User: The target is a SnoaL-like domain-containing protein from Actinomycetes: MSEEIDLPAVLSELLFGDESTEPLETTLDRLITPTFVQRINGAVYDRVAYIPHVREMRQLVVGGGELTVLEQFSAGSTIAGRYLFRMVPAQGPGMTFESHLFARVEAGRIDRLVEVARQTEDGDFLSAS
The starting nanobody, numbered sequentially from its first residue: QVQLQESGGGLVQAGDSLRLSCAASGRSFSRYDFGWFRQAPGKEREFVAGIAAFFAIQHYADFVKGRFTISRDNVKNTVYLQMNSLKPEDTAVYYCAAGPPRSGGYRVEDMDYWGQGTQVTVSS

Backbone model:
């Protein structure tokens, strides 16, 4: 059986969502597993560390942002993709990041994220089209 | 507002390793870019390594690339600098600094908060 999730929507909710309709902990219970681990540019976050990390990141992007899928592929329980994150911090100009990641999904929730990301500029990437 | 306190400095031999810690107090640790800078007697403070708030993207000065590793622990509100293969020219006071996320590099004038520094001395 496919354990499909809308990974771009999940990632967008994690970074650009808020707690107006539900607490972050409740949101994470439906989006990530109890054994969740993220590795991003060498930093490692288990579930306990991930909750406050997401909360702080959301506060940083109060100007909002968007996620663009550059490429995405699925095989079994793994989703691999390349995404562009555009973010507007509370102070300073907008910032753009290109992320390459592998997500492992268990029962409709993310169990593992392994990511490498770089800061980039608009047009400094190969587009999906 | 952020207050920064470095620790882990000391006297070591050339080729040794040393790990510096920067404990941050105050609010919103995760919102800052952090950098390690160093200053030898009679020299200007220079960038060593940086770690971004967004995605933990790491930056290194050319002279330390491959020998030092910066990391951050957003739960313990601590930034680390692992220094391997130390050389006598690495002798300096090492400072932790914090500033808002930027699209530019890590410059002394871009950092809003500074620690008191920790001395690293590498004997030959």
């Amino acid at each position: 059986m496919s354990e499909e999730i809308d990974l771009p929507a999940v990632l967008s909710e994690l970074l650009f969502g808020d707690e107006s309709t539900e607490p972050l902990e409740t949101t994470l219970d439906r989006l990530i597993t109890p054994t969740f681990v993220q590795r991003i540019n060498g930093a490692v976050y288990d579930r306990v560390a991930y909750i406050p990390h997401v909360r702080e990141m959301r506060q940083l992007v109060v100007g909002g942002g968007e996620l663009t899928v550059l490429e995405q592929f699925s095989a079994g329980s793994t989703i691999a993709g390349r995404y562009l994150f555009r973010m507007v911090p509370a102070q300073g100009p907008g910032m753009t990041f290109e992320s390459h990641l592998f997500a492992r999904v268990e029962a409709g929730r993310i169990d593992r994220l392994v990511e490498v990301a770089r800061q980039t500029e608009d047009g400094d990437f190969l587009s999906a089209s | 507002q952020v207050q920064l306190q470095e620790s882990g400095g000391g006297l070591v031999q050339a080729g040794d390793s040393l790990r510096l810690s920067c404990a941050a107090s105050g609010r919103s640790f995760s919102r800052y870019d952090f950098g390690w800078f160093r200053q030898a007697p009679g020299k200007e403070r220079e960038f060593v390594a940086g770690i971004a708030a967004f995605f933990a993207i790491q930056h290194y000065a050319d002279f330390v690339k491959g020998r030092f590793t910066i990391s951050r622990d957003n739960v313990k509100n601590t930034v680390y600098l692992q220094m391997n293969s130390l050389k006598p020219e690495d002798t300096a006071v090492y400072y932790c600094a914090a500033g808002p996320p930027r699209s530019g590099g890590y410059r002394v004038e871009d950092m809003d908060y500074w620690g008191q520094g920790t001395q690293v001395t590498v004997s030959s």
Structures and binding verdicts alike are computed here; none has been measured. The starting nanobody is the first reference. What does the mutant F55W/I57D/Q58Y do to it?

Model: All three swaps sit in CDR2. Binder F55 packs against target I40, F85, M87, F97 and A117, and its backbone hydrogen-bonds to target N41. Binder I57 lies on target F97, A117, R118 and Q119, while the side chain of binder Q58 hydrogen-bonds to the backbone of target N41. The mutant is predicted to bind far more weakly, so the reference stands. The model finds no placement it trusts, leaving no new contacts to read. One plausible factor is D57, which puts a charge where a greasy side chain met F97 and A117, but three swaps together can't be separated.

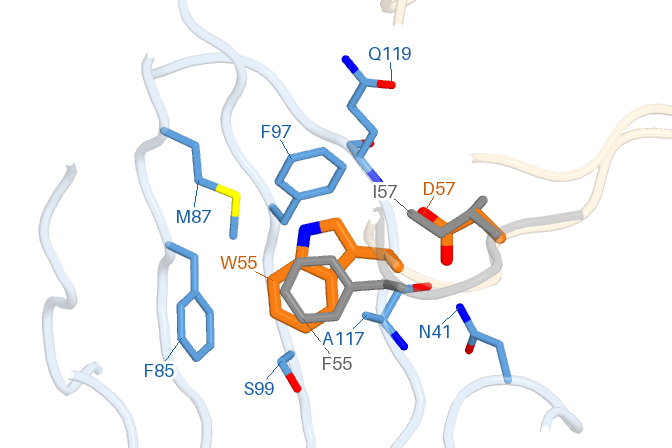
Binder swaps F55W and I57D, laid onto the earlier design's pose, with the old side chains in gray, the new ones in orange and target residues N41, F85, M87, F97, S99, A117 and Q119 in blue. Only one of the repeated predictions is pictured each time, with dashes for its possible hydrogen bonds; some don't hold up in repeat predictions, and the text doesn't count them.

User: Next is S28T/I57E/S103D on the same reference. What do those residues touch?

Model: Binder S28, in CDR1, only grazes target E56, and binder S103, in CDR3, only brushes target P93, M95 and Q119. The substantial contact is again I57, on target F97, A117, R118 and Q119. In the prediction this mutant comes out far behind, and the reference is unchanged. Again no reliable pose emerges. Glutamate is longer than aspartate but still charged, so it probably suits the greasy part of this site no better; the other two swaps may contribute.

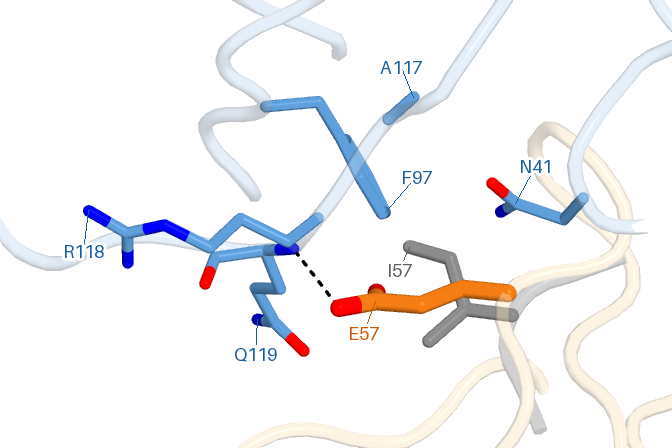
Binder swap I57E beside target residues N41, F97, A117, R118 and Q119.

User: What about R31W/I57K, which brings a positive charge to position 57 instead?

Model: Binder R31, in CDR1, forms a salt bridge with target E56, hydrogen-bonds to target Q59 and packs on target L60. Binder I57 has the contacts already described. Predicted binding is far weaker, and the reference stays put. The interface can't be placed with confidence. A likely cost is that tryptophan gives up the positive charge facing E56, though K57 changes a second contact site at the same time.

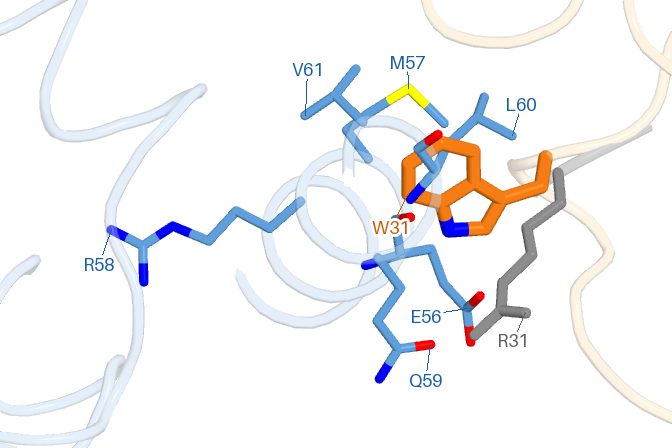
Binder swap R31W, laid onto the earlier design's pose, near target residues E56, M57, R58, Q59, L60 and V61.

User: And F54A/F55M/A56H, three neighbours in CDR2?

Model: Binder F54 packs on target L60, V61, M87, M95 and F97. Binder F55 fills the neighbouring greasy patch and keeps its backbone hydrogen bond to target N41; binder A56 lightly touches target I40, N41 and A43. This mutant, too, is predicted to bind far more weakly, and the reference is kept. It yields no dependable pose. Alanine is much smaller than phenylalanine, so lost greasy contact at position 54 is a reasonable suspect, but not an isolated one.

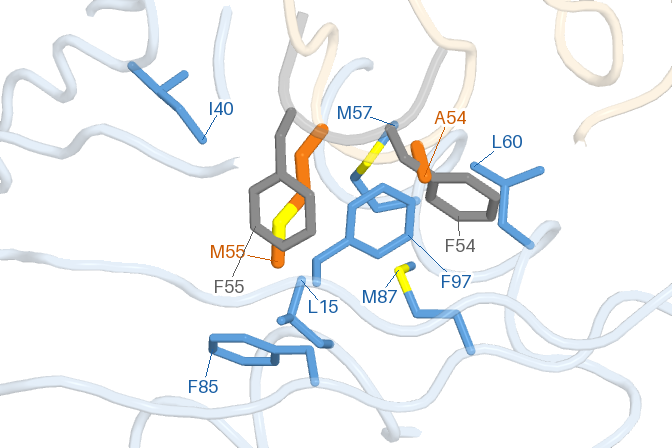
Binder swaps F54A and F55M among target residues L15, I40, M57, L60, F85, M87 and F97.

User: Now R31S/P100R/R102L. It removes one arginine from CDR1 and rearranges CDR3. How does it fare?

Model: Before the swaps, binder R31 holds its salt bridge to target E56, binder P100 has no steady target contact, and binder R102 only skims target M95 and Q119. The mutant comes out ahead in the prediction and becomes the new reference.

The pose shifts. S31 rests on target E56, R100 now forms a salt bridge with that same glutamate, and L102 packs on target P89 and M95. Binder S30 moves from E56 to target H53, where its backbone also hydrogen-bonds, and binder I51 gains contact with target G42. In exchange, I57 loses Q119 and Q58 loses its hydrogen bond to N41. A likely reading is that the charge pairing is preserved from a new position while leucine adds greasy contact, but the three swaps share the credit.

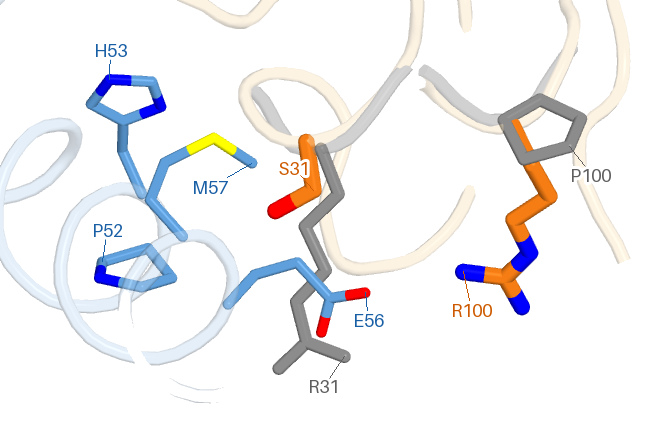
Binder swaps R31S and P100R, with the old binder laid onto the new pose, near target residues P52, H53, E56 and M57.

User: From that reference, F54Y/R100S keeps an aromatic ring at 54 but removes the new arginine. What happens?

Model: Here binder F54 packs on target M57, L60, V61, M87, M95 and F97, and R100 bridges to target E56. The mutant is predicted to bind more weakly, a plain loss rather than a large one, so the reference remains. Y54 keeps only M57 and L60, and S100 has no steady contact. Binder F55 gains M57 and binder N74 a hydrogen bond to target Y45, but S30 loses its hydrogen bond to H53, and binder A53 and P101 lose contacts too. Losing the charge pair with E56 probably hurts; how much tyrosine adds to the loss is unclear.

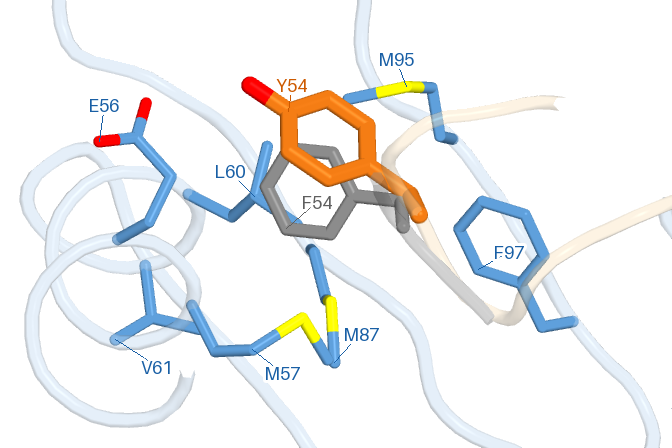
Binder swap F54Y near target residues E56, M57, L60, V61, M87, M95 and F97.

User: Would greasy but non-aromatic replacements work? The mutant is F55I/I57L.

Model: In the reference, binder F55 packs on target L15, I40, F85, M87, F97 and A117, with its backbone hydrogen-bonded to target N41. Binder I57 covers target F97, A117 and R118. Binding is predicted to be far weaker, which leaves the reference in place. No pose is trustworthy enough to show new contacts. Both replacements are greasy, so polarity can't be the problem; isoleucine's lack of an aromatic ring at 55 may be, although I57L can't be ruled out.

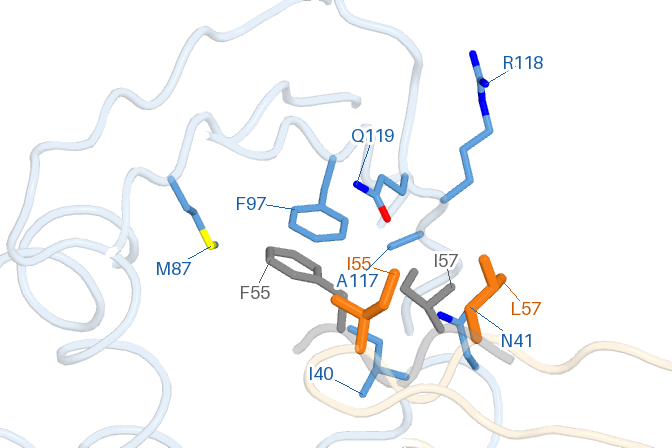
Binder swaps F55I and I57L near target residues I40, N41, M87, F97, A117, R118 and Q119.

User: A single swap, then: A53V, also in CDR2.

Model: Binder A53 packs on target M57. With valine there, the mutant is predicted to bind more tightly, and it is carried forward as the reference. This swap acts alone, so the gain belongs to it. The contacts don't explain it neatly, however: V53 only lightly touches target Y45, H53 and M57. Elsewhere, binder S31 gains a hydrogen bond to target E56 while S30 loses its backbone hydrogen bond to H53. Valine's modest extra greasy bulk may help, but that is a tentative reading.

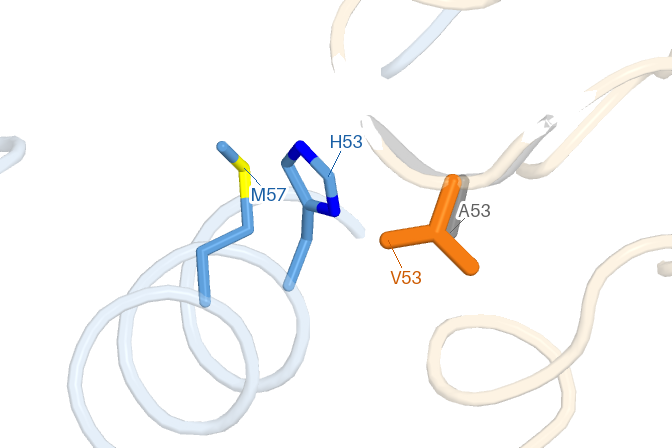
Binder swap A53V near target residues H53 and M57.

User: On the valine-bearing reference, how does I51H/A56M do?

Model: Binder I51 packs on target G42. Binder A56 packs on target I40, and its backbone hydrogen-bonds to target N41. The pair falls far behind in the prediction, so V53 stays in an otherwise unchanged reference. H51 makes no steady contact, and M56 packs on target A43 instead, without the bond to N41. Binder S30 gains a hydrogen bond to E56 but loses its packing on H53, while S31 and framework residue S71 also lose contacts. Methionine is much larger than alanine and may not fit at 56, though H51 could be just as responsible.

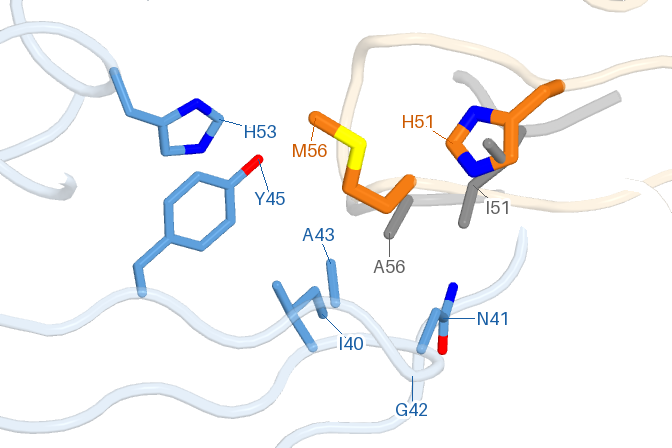
Binder swaps I51H and A56M near target residues I40, N41, G42, A43, Y45 and H53.

User: Next, F54L/R107G. One swap is in CDR2, the other far along CDR3.

Model: Binder F54 touches target M57, L60, V61, M87, M95 and F97; binder R107 has no steady target contact. This mutant comes out ahead in the prediction and is the new reference. L54 holds on to M57, L60, M95 and F97 but gives up V61 and M87. G107 remains without steady contact. Binder F55 gains target M57, and L102 exchanges P89 for L60. Leucine is smaller yet still greasy, which may let its neighbours settle better. R107G was never tested apart from it, so the gain can't be assigned to L54 alone.

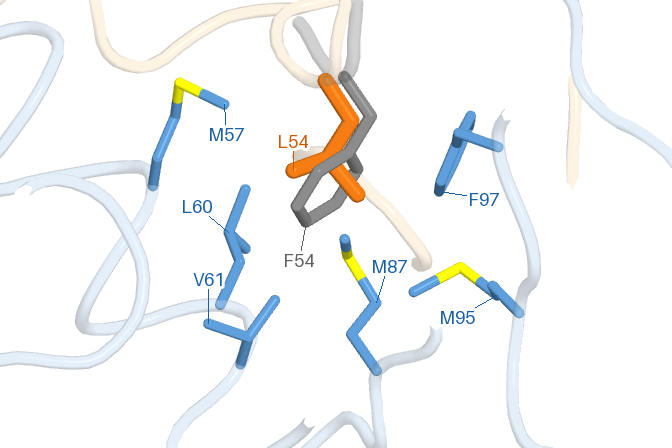
Binder swap F54L near target residues M57, L60, V61, M87, M95 and F97.

User: What if the two residues trade places, as L54F/F55L?

Model: Binder L54 currently packs on target M57, L60, M95 and F97. Binder F55 covers I40, M57, F85, M87, F97 and A117, plus its backbone bond to N41. Trading them is predicted to weaken binding greatly, and the reference holds. F54 regains V61 and M87 but loses M95. L55 keeps the N41 bond, I40, F97 and A117, yet loses M57, F85 and M87, and binder S31 no longer packs on E56. The total greasy content is the same, so placement seems to matter: the larger aromatic side chain appears better suited to 55.

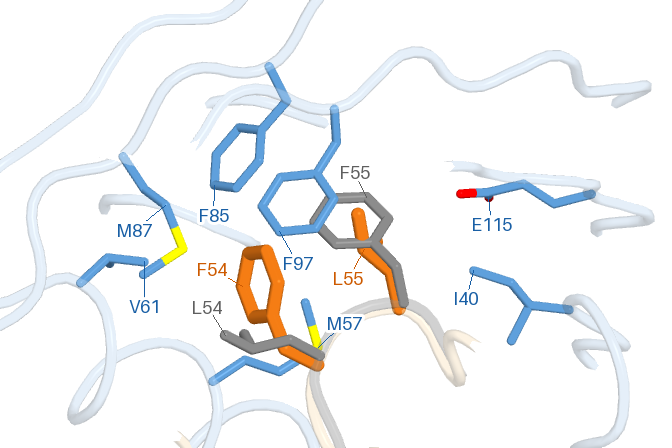
Binder swaps L54F and F55L near target residues I40, M57, V61, F85, M87, F97 and E115.

User: Then I51E/V53D/F55Y, which makes three CDR2 positions more polar.

Model: Binder I51 rests on target G42, binder V53 on target L60, and F55 on the broad patch just described. The prediction puts this mutant far behind, and the reference is retained. The model can't settle on a credible interface. Two negative charges and a hydroxyl replace greasy surface, a probable penalty here, but the contribution of each is unknown.

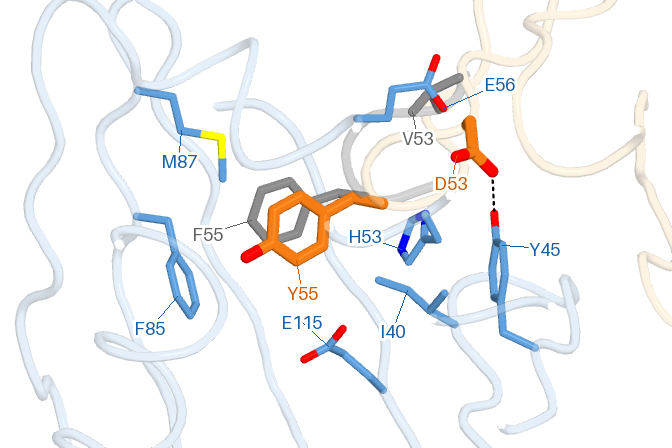
Binder swaps V53D and F55Y near target residues I40, Y45, H53, E56, F85, M87 and E115.

User: L54E tests a charge at position 54 by itself. Does it survive?

Model: Binder L54 packs on four greasy target residues, M57, L60, M95 and F97. Glutamate there is predicted to bind far more weakly, so L54 stays in the reference. No confident placement comes back. Because this is a lone swap, the loss is its own, and the likely cause is a charged side chain in greasy surroundings.

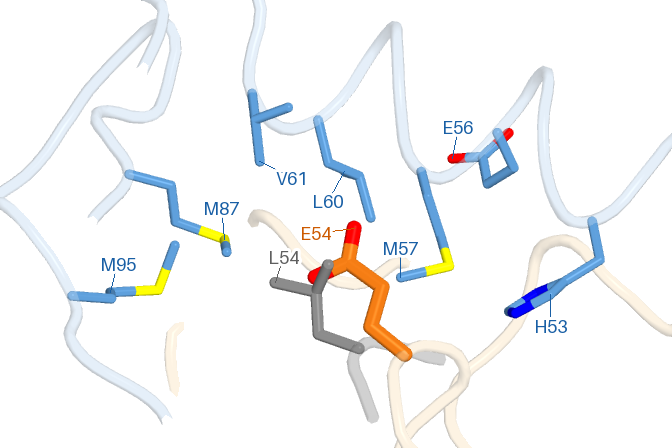
Binder swap L54E, laid onto the earlier design's pose, near target residues H53, E56, M57, L60, V61, M87 and M95.

User: And I57Y/Q58R/L102G?

Model: Binder I57 packs on target F97 and R118, Q58 merely grazes N41 and G42, and L102, in CDR3, packs on L60 and M95. Predicted binding drops sharply, and the reference doesn't change. Yet Y57 keeps both contacts and adds Q119, and the R58 side chain hydrogen-bonds to the backbone of N41. G102 only grazes L60. Binder S30 shifts to target Y45 and A49, S31 loses its hydrogen bond to E56, I51 loses G42, and L54 loses M57. Glycine's missing side chain may be part of the cost, but the swaps aren't separated.

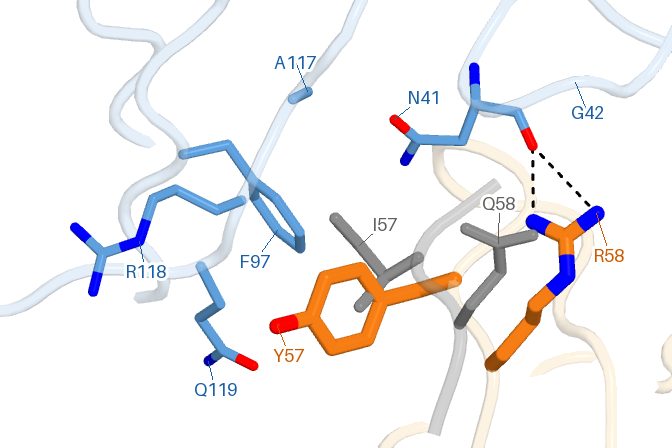
Binder swaps I57Y and Q58R near target residues N41, G42, F97, A117, R118 and Q119.

User: How about I51G/F55W/A56P?

Model: Binder I51 packs on target G42, F55 spans its greasy patch, and A56 packs on I40; the backbones of F55 and A56 both hydrogen-bond to N41. The mutant is predicted to bind far more weakly, leaving the reference as it was. Its pose is too uncertain to read. Tryptophan is bulkier than phenylalanine and may crowd the patch, but glycine and proline also change the loop.

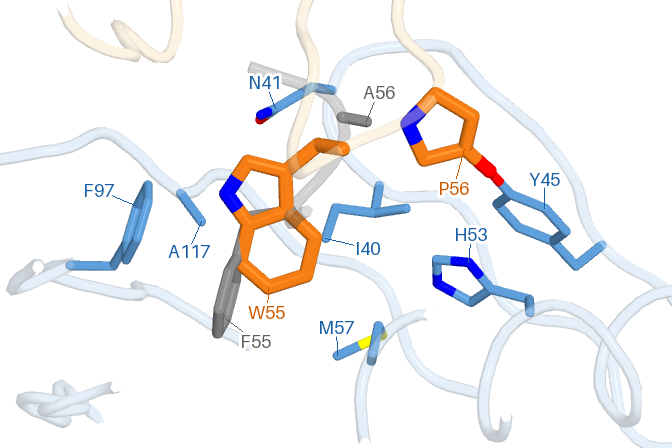
Binder swaps F55W and A56P near target residues I40, N41, Y45, H53, M57, F97 and A117.

User: Valine helped at 53. Does V53W go further?

Model: Binder V53 packs on target L60. The tryptophan mutant comes out far behind in the prediction, and valine is kept. W53 actually touches more: target H53, E56, M57 and L60. Binder L54 also gains M87, but F55 loses M57 and P101 loses L60. As a single swap, it shows that more contact at one position need not help; the large ring probably disturbs its neighbours.

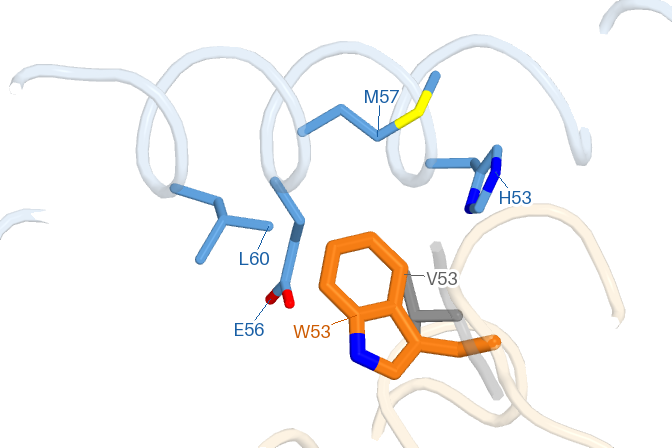
Binder swap V53W near target residues H53, E56, M57 and L60.

User: Which design is the overall best?

Model: It is the last reference, carrying R31S, A53V, F54L, P100R, R102L and R107G. It is predicted to bind far more tightly than the starting nanobody, with a confident interface.
The final sequence: QVQLQESGGGLVQAGDSLRLSCAASGRSFSSYDFGWFRQAPGKEREFVAGIAVLFAIQHYADFVKGRFTISRDNVKNTVYLQMNSLKPEDTAVYYCAAGRPLSGGYGVEDMDYWGQGTQVTVSS

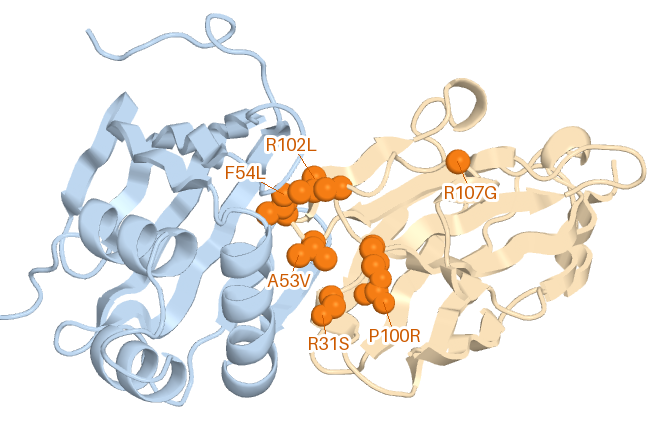
The whole final complex, with the target in pale blue, the binder in pale orange and the side chains that differ from the start as orange spheres.

User: So what does this target want from a binder?

Model: The predictions favor a greasy CDR2 centred on F55, which covers target I40, M57, F85, M87, F97 and A117. Tryptophan, tyrosine, methionine, isoleucine and leucine all fall far behind there, though always alongside other swaps. Beside it, position 54 favors a medium greasy side chain: leucine is in the best design, and glutamate fails alone. Position 53 favors valine over alanine, and tryptophan is too much.

I51, A56 and I57 are best left alone on present evidence, since every mutant changing them does far worse, but none of those swaps was isolated. A56 is small and its backbone bonds to N41; I57 sits on F97 and R118.

In CDR3, a greasy L102 on target L60 and M95 looks useful, with P101 beside it. Near target E56, a hydrogen bond from S31 is part of the final interface. R100 appeared in a winning combination, but its salt bridge isn't among the final steady contacts, so its value remains uncertain. Framework residues 71 to 75 also line target residues G42 to D46, partly through backbone hydrogen bonds, and were never varied.

What to avoid, then, is charge in the greasy centre, oversized rings at 53, and judging a swap by its contact list alone.